# Nanobody substitutions against a heme biosynthesis enzyme from Cytophagales

The target was an enzyme of heme biosynthesis from Cytophagales, possibly a single domain of it.

Target sequence: METTNSRLTQLLSFYEEDPNDPFTLYALAMEYRPTDTGKARFFYEKLMAEHPEYVGTYYHAASLYLQLEEPELAQQAYQKGMQVSRQSGQLHAFSELQQAYNKMMGLDYEDD

Starting nanobody (VHH), numbered sequentially along the chain: EVQLVESGGGLVQAGGSLRLSCVASGITGRLDAMAWYRQPPGNERDWVATILGSRQSYADSVKGRFTVSRDNAKNTLYLQMNSLEPEDTATYYCWDYLRKIWGQGTLVTVSS

Co-folded model of the target and the binder:
């Protein structure tokens, strides 16, 4: 029944052991997302600040910003994610970010 | 649709070994943040082991006996269980921290 508490307890223990591990930060953000958007935001923002090269963050951070009605922050997160994924050659991630960005901006069919 | 399917459970005598597999289907990414949990009969689901990137962590009760590993090419998470004891009897579940999904479970029964 309280599996969420057990998962959070273990993740917080991992965070205490290594507060800079991007997989731990990411997992914490995902666990907090449905119950505490403020803590989820904190961990996504820590990820973007401390691991700007970790492409996986940007899609979820932007999605959270849209949920929080922060479209300017969502735009910035998508743009940064596209920049990072392109520079690192992660074309699948770039394509997913670009598609989400275009949808948010109303640009779905712009050059066809 | 993303699913996790465990296998490899069964009946084994105390002191024996089993290797559990958790195969992810419908996944387009890596299995970077995964865990094993177990639910003894009539009890809550307890944490067993976690793999975050290249780091592994274990519950005290299984340290030195269990090893978690991952093969991203096969989209499979493993749990090698050695020196099994009757208290290891449980249904074992895999958990994906990033996708927030559980597998269906595989039963391990350790006889004395």
């Amino acid at each position: 029944m309280e599996t969420t508490n057990s998962r959070l307890t273990q993740l917080l223990s991992f965070y205490e052991e290594d507060p800079n591990d991007p997989f731990t930060l990411y997992a914490l953000a995902m666990e907090y997302r449905p119950t505490d958007t403020g803590k989820a935001r904190f961990f996504y923002e820590k990820l973007m600040a401390e691991h700007p090269e970790y492409v996986g963050t940007y899609y979820h951070a932007a999605s959270l910003y849209l949920q929080l009605e922060e479209p300017e922050l969502a735009q910035q997160a998508y743009q940064k994610g596209m920049q990072v994924s392109r520079q690192s050659g992660q074309l699948h991630a770039f394509s997913e970010l670009q598609q989400a960005y275009n949808k948010m901006m109303g640009l779905d069919y712009e050059d066809d | 649709e993303v699913q996790l399917v465990e296998s490899g459970g069964g009946l084994v005598q105390a002191g024996g070994s089993l290797r559990l597999s958790c195969v992810a289907s419908g996944i387009t990414g890596r299995l970077d943040a995964m865990a094993w949990y177990r639910q003894p009969p009539g009890n809550e689901r307890d944490w067993v082991a976690t793999i975050l990137g290249s780091r592994q962590s274990y519950a005290d009760s299984v340290k030195g006996r269990f090893t978690v590993s991952r093969d991203n090419a096969k989209n499979t998470l493993y749990l090698q269980m050695n020196s099994l004891e009757p208290e290891d009897t449980a249904t074992y579940y895999c958990w994906d921290y990033l996708r927030k999904i559980w597998g269906q479970g595989t039963l391990v029964t350790v006889s004395s």

All structures and outcomes below are computational predictions, and none was checked by experiment.

## Round 1: Tyr97Ser

With Tyr97Ser, the binder was predicted to hold the target far more loosely than the starting design, the first reference. In CDR3, Tyr97 had rested against target Leu11 and Ala27. Serine is probably too small to cover that nonpolar patch, though the variant could not be placed reliably.

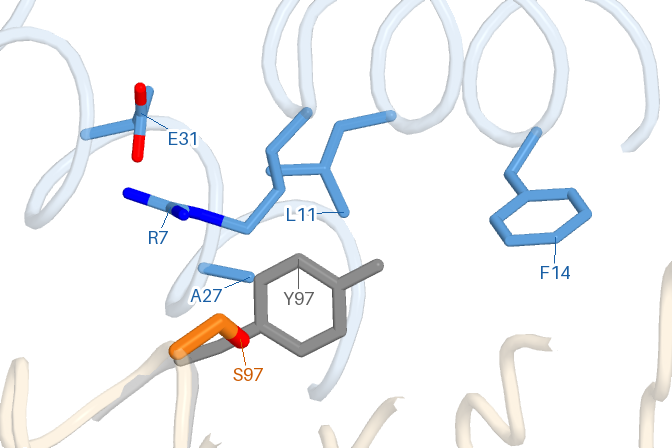
Tyr97Ser near target Leu11 and Ala27, with the old side chain gray, the new one orange and target residues blue. The close-ups each come from a single predicted structure, whose polar contacts are dashed; the discussion ignores those that don't recur across predictions.

## Round 2: Leu52Tyr

In the modelled complex, Leu52Tyr was a strongly affinity-reducing change. This CDR2 leucine had nestled among target Phe14, Phe23 and Thr24. No dependable binding geometry emerged for tyrosine, whose larger, rigid ring may not fit between those residues.

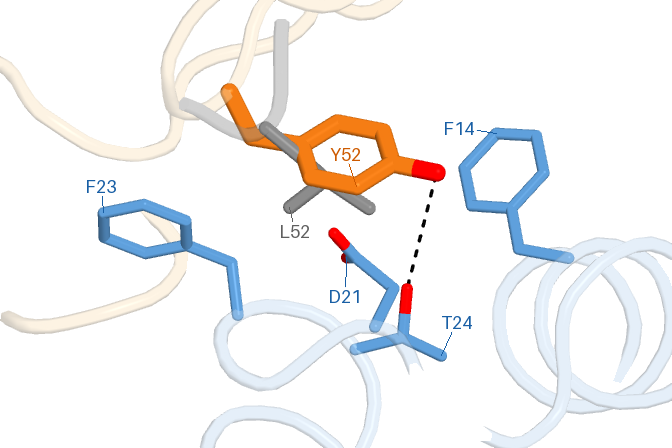
Leu52Tyr with target Phe14, Phe23 and Thr24.

## Round 3: Thr50Met

The predicted interaction of the Thr50Met variant lost much of its strength against the reference. Thr50, in CDR2, had lain against target Phe14. Methionine is more hydrophobic but also longer, and may have crowded the site. Its position remained too uncertain to confirm this.

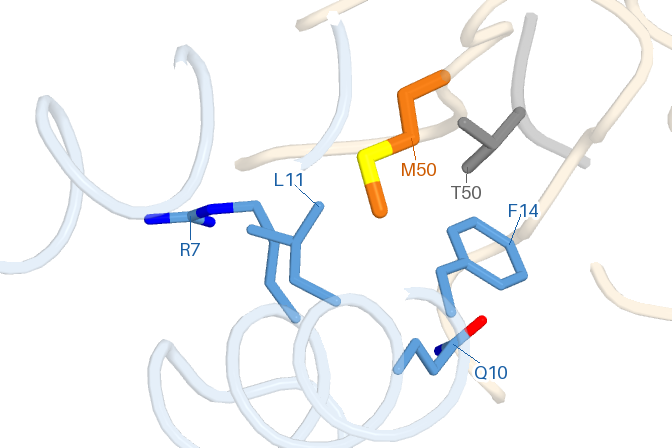
Thr50Met with target Gln10, Leu11 and Phe14.

## Round 4: Tyr97Lys

Taken on its own, Tyr97Lys appeared to disfavor binding heavily in the model. As with serine, no trustworthy complex was obtained. Lysine probably replaced the ring poorly over target Leu11 and Ala27, and would also bring a positive charge near target Arg7.

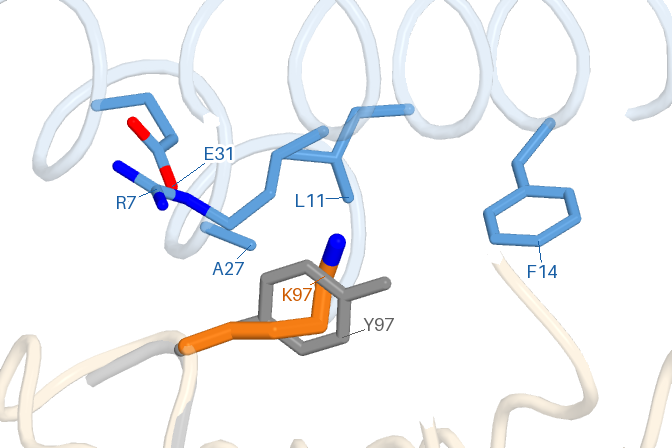
Tyr97Lys laid onto the earlier design's pose, with target Arg7, Leu11 and Ala27.

## Round 5: Ser57Arg

The predicted effect of Ser57Arg on binding, judged against the reference, was an improvement. Ser57, in CDR2, had touched only target Phe14. Arginine kept that contact, hydrogen-bonded to target Ser13 and formed a salt bridge with target Glu17, so its reach and charge both seemed useful.

Elsewhere, binder Tyr37 gained hydrogen bonds to target Ser6 and the Arg7 backbone, and binder Arg55 to the target's Phe14 backbone. This variant became the reference.

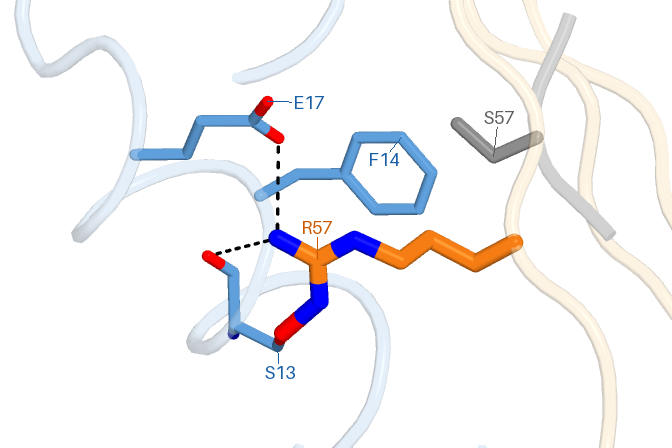
Ser57Arg with target Ser13, Phe14 and Glu17.

## Round 6: Gly53Glu

For Gly53Glu, predicted binding was down. Gly53, in CDR2, had only grazed target Phe23, whereas glutamate pressed against it. Binder Trp47 gained contact with target Phe14, but binder Tyr37 lost its hydrogen bonds and its contact with target Thr3. Filling the space beside Phe23 may have shifted the binder at the expense of more useful interactions.

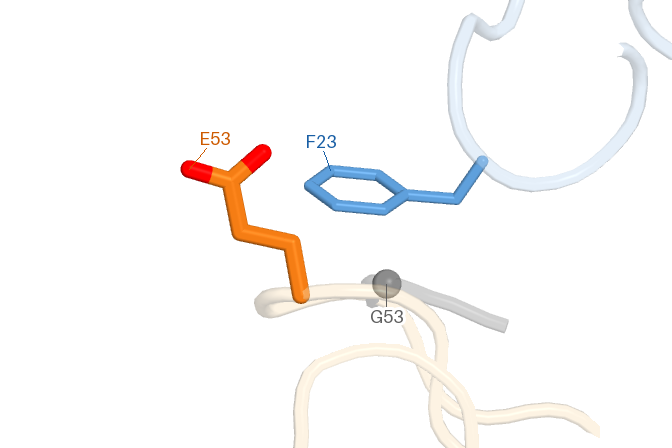
Gly53Glu with target Phe23.

## Round 7: Lys100Arg

With Lys100Arg, the binder was predicted to grip the target more tightly. Lys100, in CDR3, had leaned on target Met30 and hydrogen-bonded to its backbone. Arginine preserved this, extended the contact to target Glu31 and Pro34, and made a salt bridge with Glu31. Those gains apparently outweighed the nearby like charge of target Arg7. The substitution was carried forward.

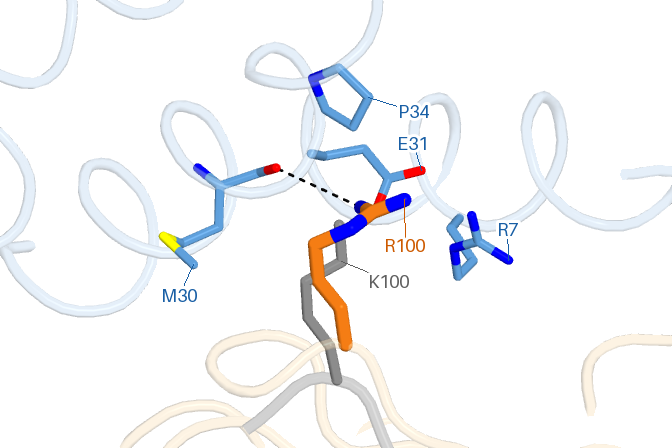
Lys100Arg with target Arg7, Met30, Glu31 and Pro34.

## Round 8: Arg100Asn

Arg100Asn was computed to be a sharply affinity-reducing change. Asparagine kept the interactions with target Met30 and removed the like charge near target Arg7, but gave up target Glu31 and Pro34. Lysine, arginine and asparagine all bonded to the Met30 backbone, so length and charge were the likelier reasons for their differences.

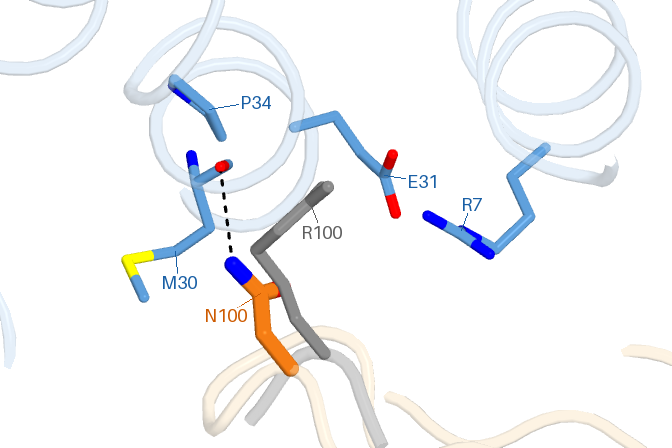
Arg100Asn with target Met30, Glu31 and Pro34.

## Round 9: Arg30Ser

The predicted interaction of the Arg30Ser variant kept roughly the strength of the reference. Neither side chain at this CDR1 position engaged the target consistently. Binder Tyr37 lost contact with target Thr3, and binder Arg57 its hydrogen bond to target Ser13, at no evident cost. The reference was unchanged.

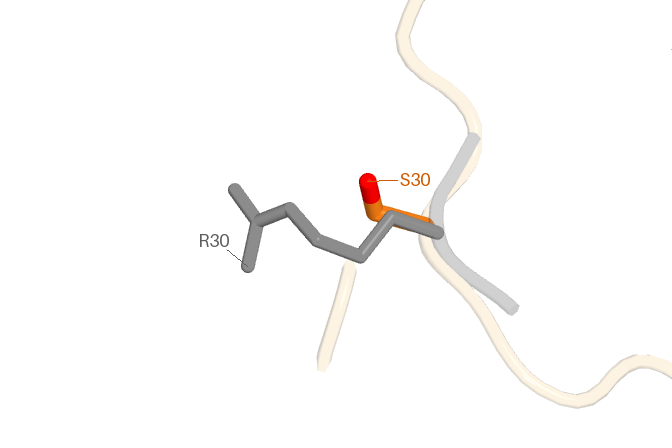
Arg30Ser, with no target residue close enough to be drawn.

## Round 10: Asp32Val, Gly53Glu and Tyr97Phe

Taken together, Asp32Val, Gly53Glu and Tyr97Phe appeared binding-neutral in the model. Val32, in CDR1, touched target Phe23 as aspartate had, and Glu53 again pressed on that ring. Phe97 retained target Arg7 and Leu11 but lost Ala27. Binder Tyr37 disengaged from target Arg7, and binder Arg55 lost its packing with target Asp21.

Gly53Glu alone had been unfavorable on an earlier reference, so the others may have offset it, but their effects could not be separated. The set was not adopted.

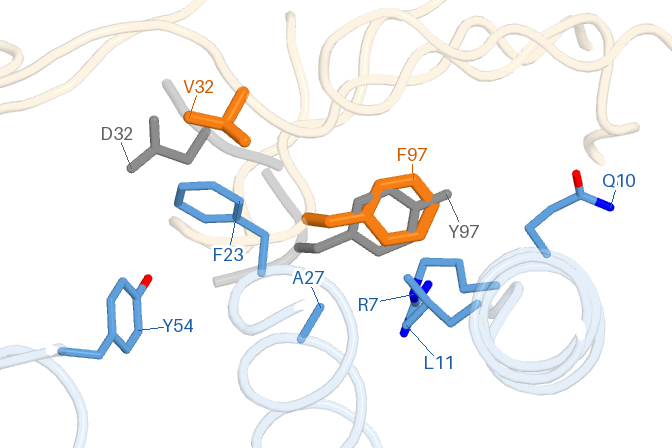
Tyr97Phe and Asp32Val with target Arg7, Leu11, Phe23 and Ala27.

## Round 11: Arg30Ser, Tyr97Phe and Leu98Ile

The combined effect of Arg30Ser, Tyr97Phe and Leu98Ile on predicted binding was an improvement. Ser30 stayed clear of the target. Phe97 covered target Arg7, Leu11 and Ala27 as tyrosine had, suggesting that the hydroxyl was dispensable. Its CDR3 neighbor Ile98 kept leucine's contacts with target Tyr26 and Ala27, while binder Leu52 traded target Phe23 for Leu11.

Arg30Ser alone had been neutral, which hinted at a better nonpolar fit in CDR3, but neither substitution there was isolated. All three entered the new reference.

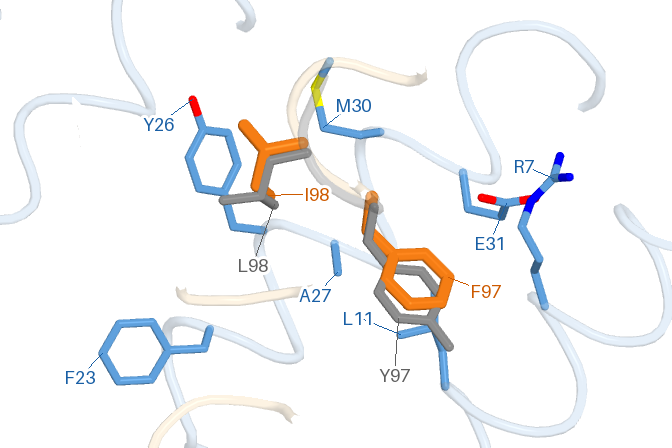
Tyr97Phe and Leu98Ile with target Arg7, Leu11, Tyr26 and Ala27.

## Round 12: Gly53Glu

For Gly53Glu on this reference, the computed call was weaker binding. Glutamate again turned a glancing contact with target Phe23 into a close one, this time with no losses elsewhere. The contacts did not explain the decline. Placing a carboxylate against a nonpolar ring, or losing glycine's flexibility, may have contributed.

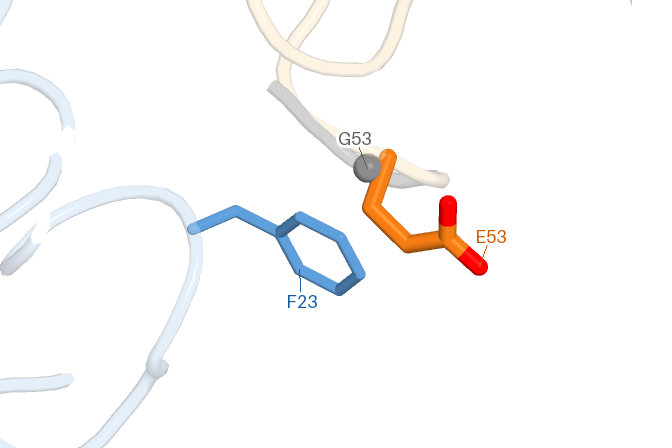
Gly53Glu beside target Phe23.

## Round 13: Thr28Ser

With Thr28Ser, the binder was expected to bind about as well as the reference. Thr28, in CDR1, had touched target His92, and serine, which lacks the methyl group, made no lasting contact. That interaction probably contributed little. Threonine was retained.

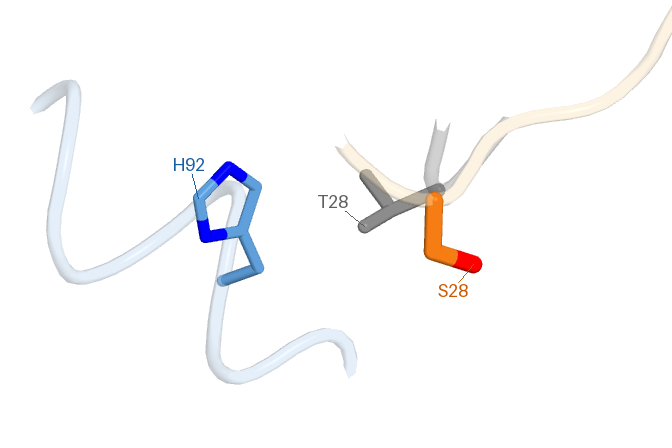
Thr28Ser with target His92.

## Round 14: Ile98Gln

In the predicted complex, Ile98Gln was an affinity-reducing change. Glutamine still met target Tyr26 but lost Ala27. Binder Phe97 gained contact with target Glu31, while binder Tyr37 lost target Thr3. A polar amide probably suited this hydrophobic surface less well than a branched aliphatic side chain.

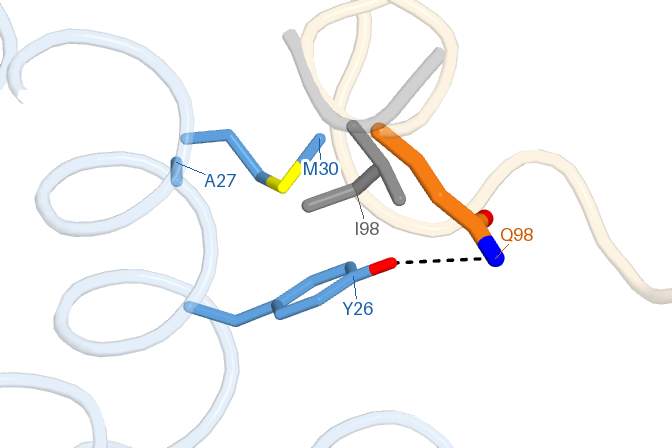
Ile98Gln with target Tyr26, Ala27 and Met30.

## Round 15: Asp32Asn

The modelled interaction of the Asp32Asn variant stayed about as strong as that of the reference. Both side chains sat against target Phe23, and their similar shape suggested that the charge mattered little. A new hydrogen bond from binder Glu44 to the backbone of target Met1 brought no clear benefit. Aspartate stayed.

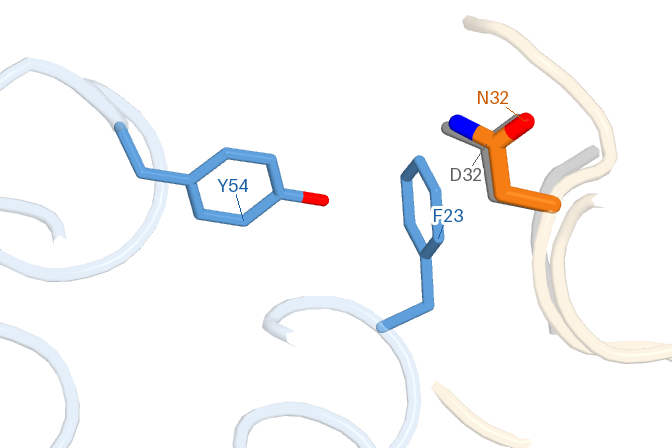
Asp32Asn with target Phe23 and Tyr54.

## Round 16: Phe97Gly

On its own, Phe97Gly appeared to disfavor predicted binding severely. Removing the ring abolished its contacts with target Arg7, Leu11 and Ala27, leaving only a faint touch on target Met30. Binder Tyr37 also lost its hydrogen bond and contact with target Ser6. Together with the serine and lysine results, this pointed to an aromatic ring at position 97 as an anchor.

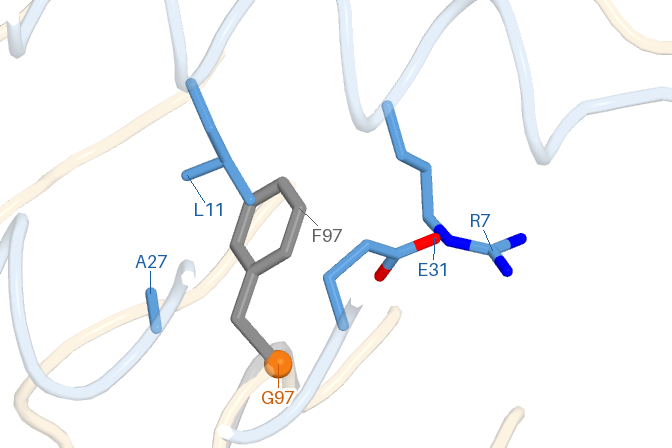
Phe97Gly with target Arg7, Leu11 and Ala27.

## Round 17: Asp32Tyr

The computed effect of Asp32Tyr on binding was a large reduction. Tyrosine kept contact with target Phe23 and added a hydrogen bond to target Asp21. However, binder Leu52 lost target Leu11, binder Phe97 lost target Ala27, and binder Tyr37 lost its bond to the target's Arg7 backbone. Asparagine had been tolerated, as had valine in combination, so the bulky ring may have pushed the binder out of place.

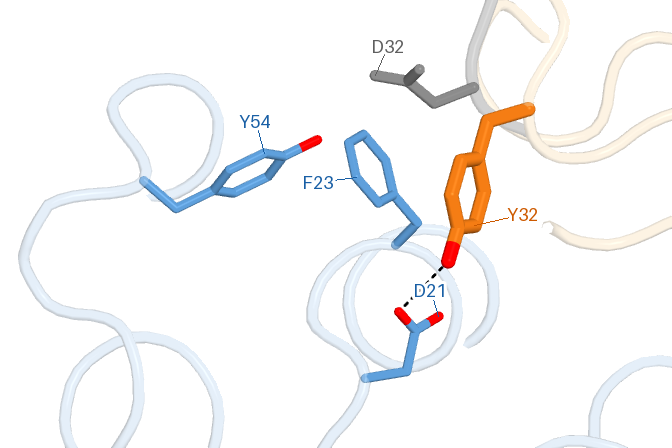
Asp32Tyr with target Asp21, Phe23 and Tyr54.

## Round 18: Gly53Pro

For Gly53Pro, predicted binding was far down. Proline made fuller contact with target Phe23 than glycine had, but neighboring binder Leu52 lost target Leu11 and Thr24, and binder Arg55 lost its hydrogen bond to the target's Phe14 backbone. Proline's constrained backbone probably distorted CDR2. As with glutamate alone, more contact with Phe23 did not help.

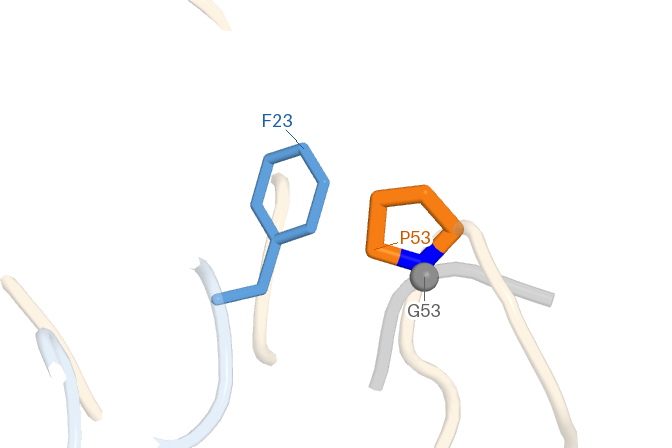
Gly53Pro with target Phe23.

## Round 19: Gly53Glu, Gln56Thr and Ile98Leu

With Gly53Glu, Gln56Thr and Ile98Leu, the binder was predicted to bind much more loosely. Glu53 again lay against target Phe23. Thr56, in CDR2, only skimmed target Phe14, as glutamine had, and Leu98 kept target Tyr26 and Ala27. Gly53Glu alone had caused a smaller decline on this reference, so the others may have added to it. The contacts did not account for a loss this large.

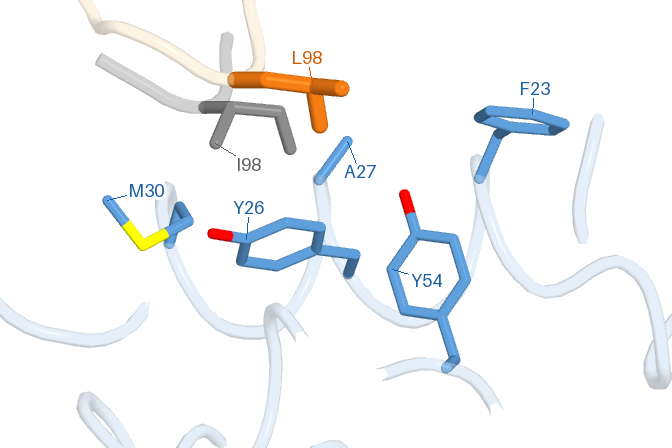
Ile98Leu with target Tyr26, Ala27 and Met30.

## Final design

The best design came from round 11 and was predicted to bind far better than the start, with a confidently modelled interface. It carried Arg30Ser, Ser57Arg, Tyr97Phe, Leu98Ile and Lys100Arg.

Final sequence: EVQLVESGGGLVQAGGSLRLSCVASGITGSLDAMAWYRQPPGNERDWVATILGSRQRYADSVKGRFTVSRDNAKNTLYLQMNSLEPEDTATYYCWDFIRRIWGQGTLVTVSS

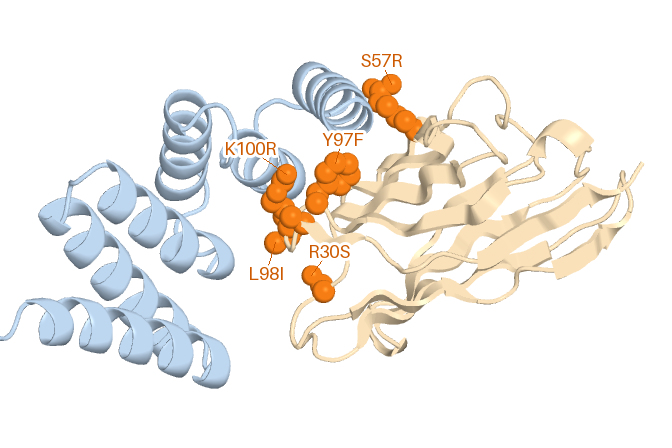
The final complex, with the target pale blue, the binder pale orange and side chains that differ from the start as orange spheres.

## What the target wants from a binder

The predictions favored a close nonpolar fit on the target's helices. That meant an aromatic ring at binder position 97 over target Arg7, Leu11 and Ala27, and a branched aliphatic residue at 98 against target Tyr26 and Ala27. Around target Phe14, binder Thr50 and Leu52 were preferred to the larger replacements tried.

Around this core, the models favored arginine at binder position 57 for target Glu17 and at 100 for target Glu31. Binder Arg55 also paired with target Glu17 and Asp21, and framework Tyr37 hydrogen-bonded to target Ser6 and the Arg7 backbone, although neither binder residue was varied. Binder positions 28 and 30 tolerated serine.

Beside target Phe23, the predictions favored glycine at binder position 53 and a compact side chain at 32. They argued against added bulk at 32, 50 or 52, glutamate or proline at 53, loss of the ring at 97, a polar residue at 98, and a short, neutral one at 100.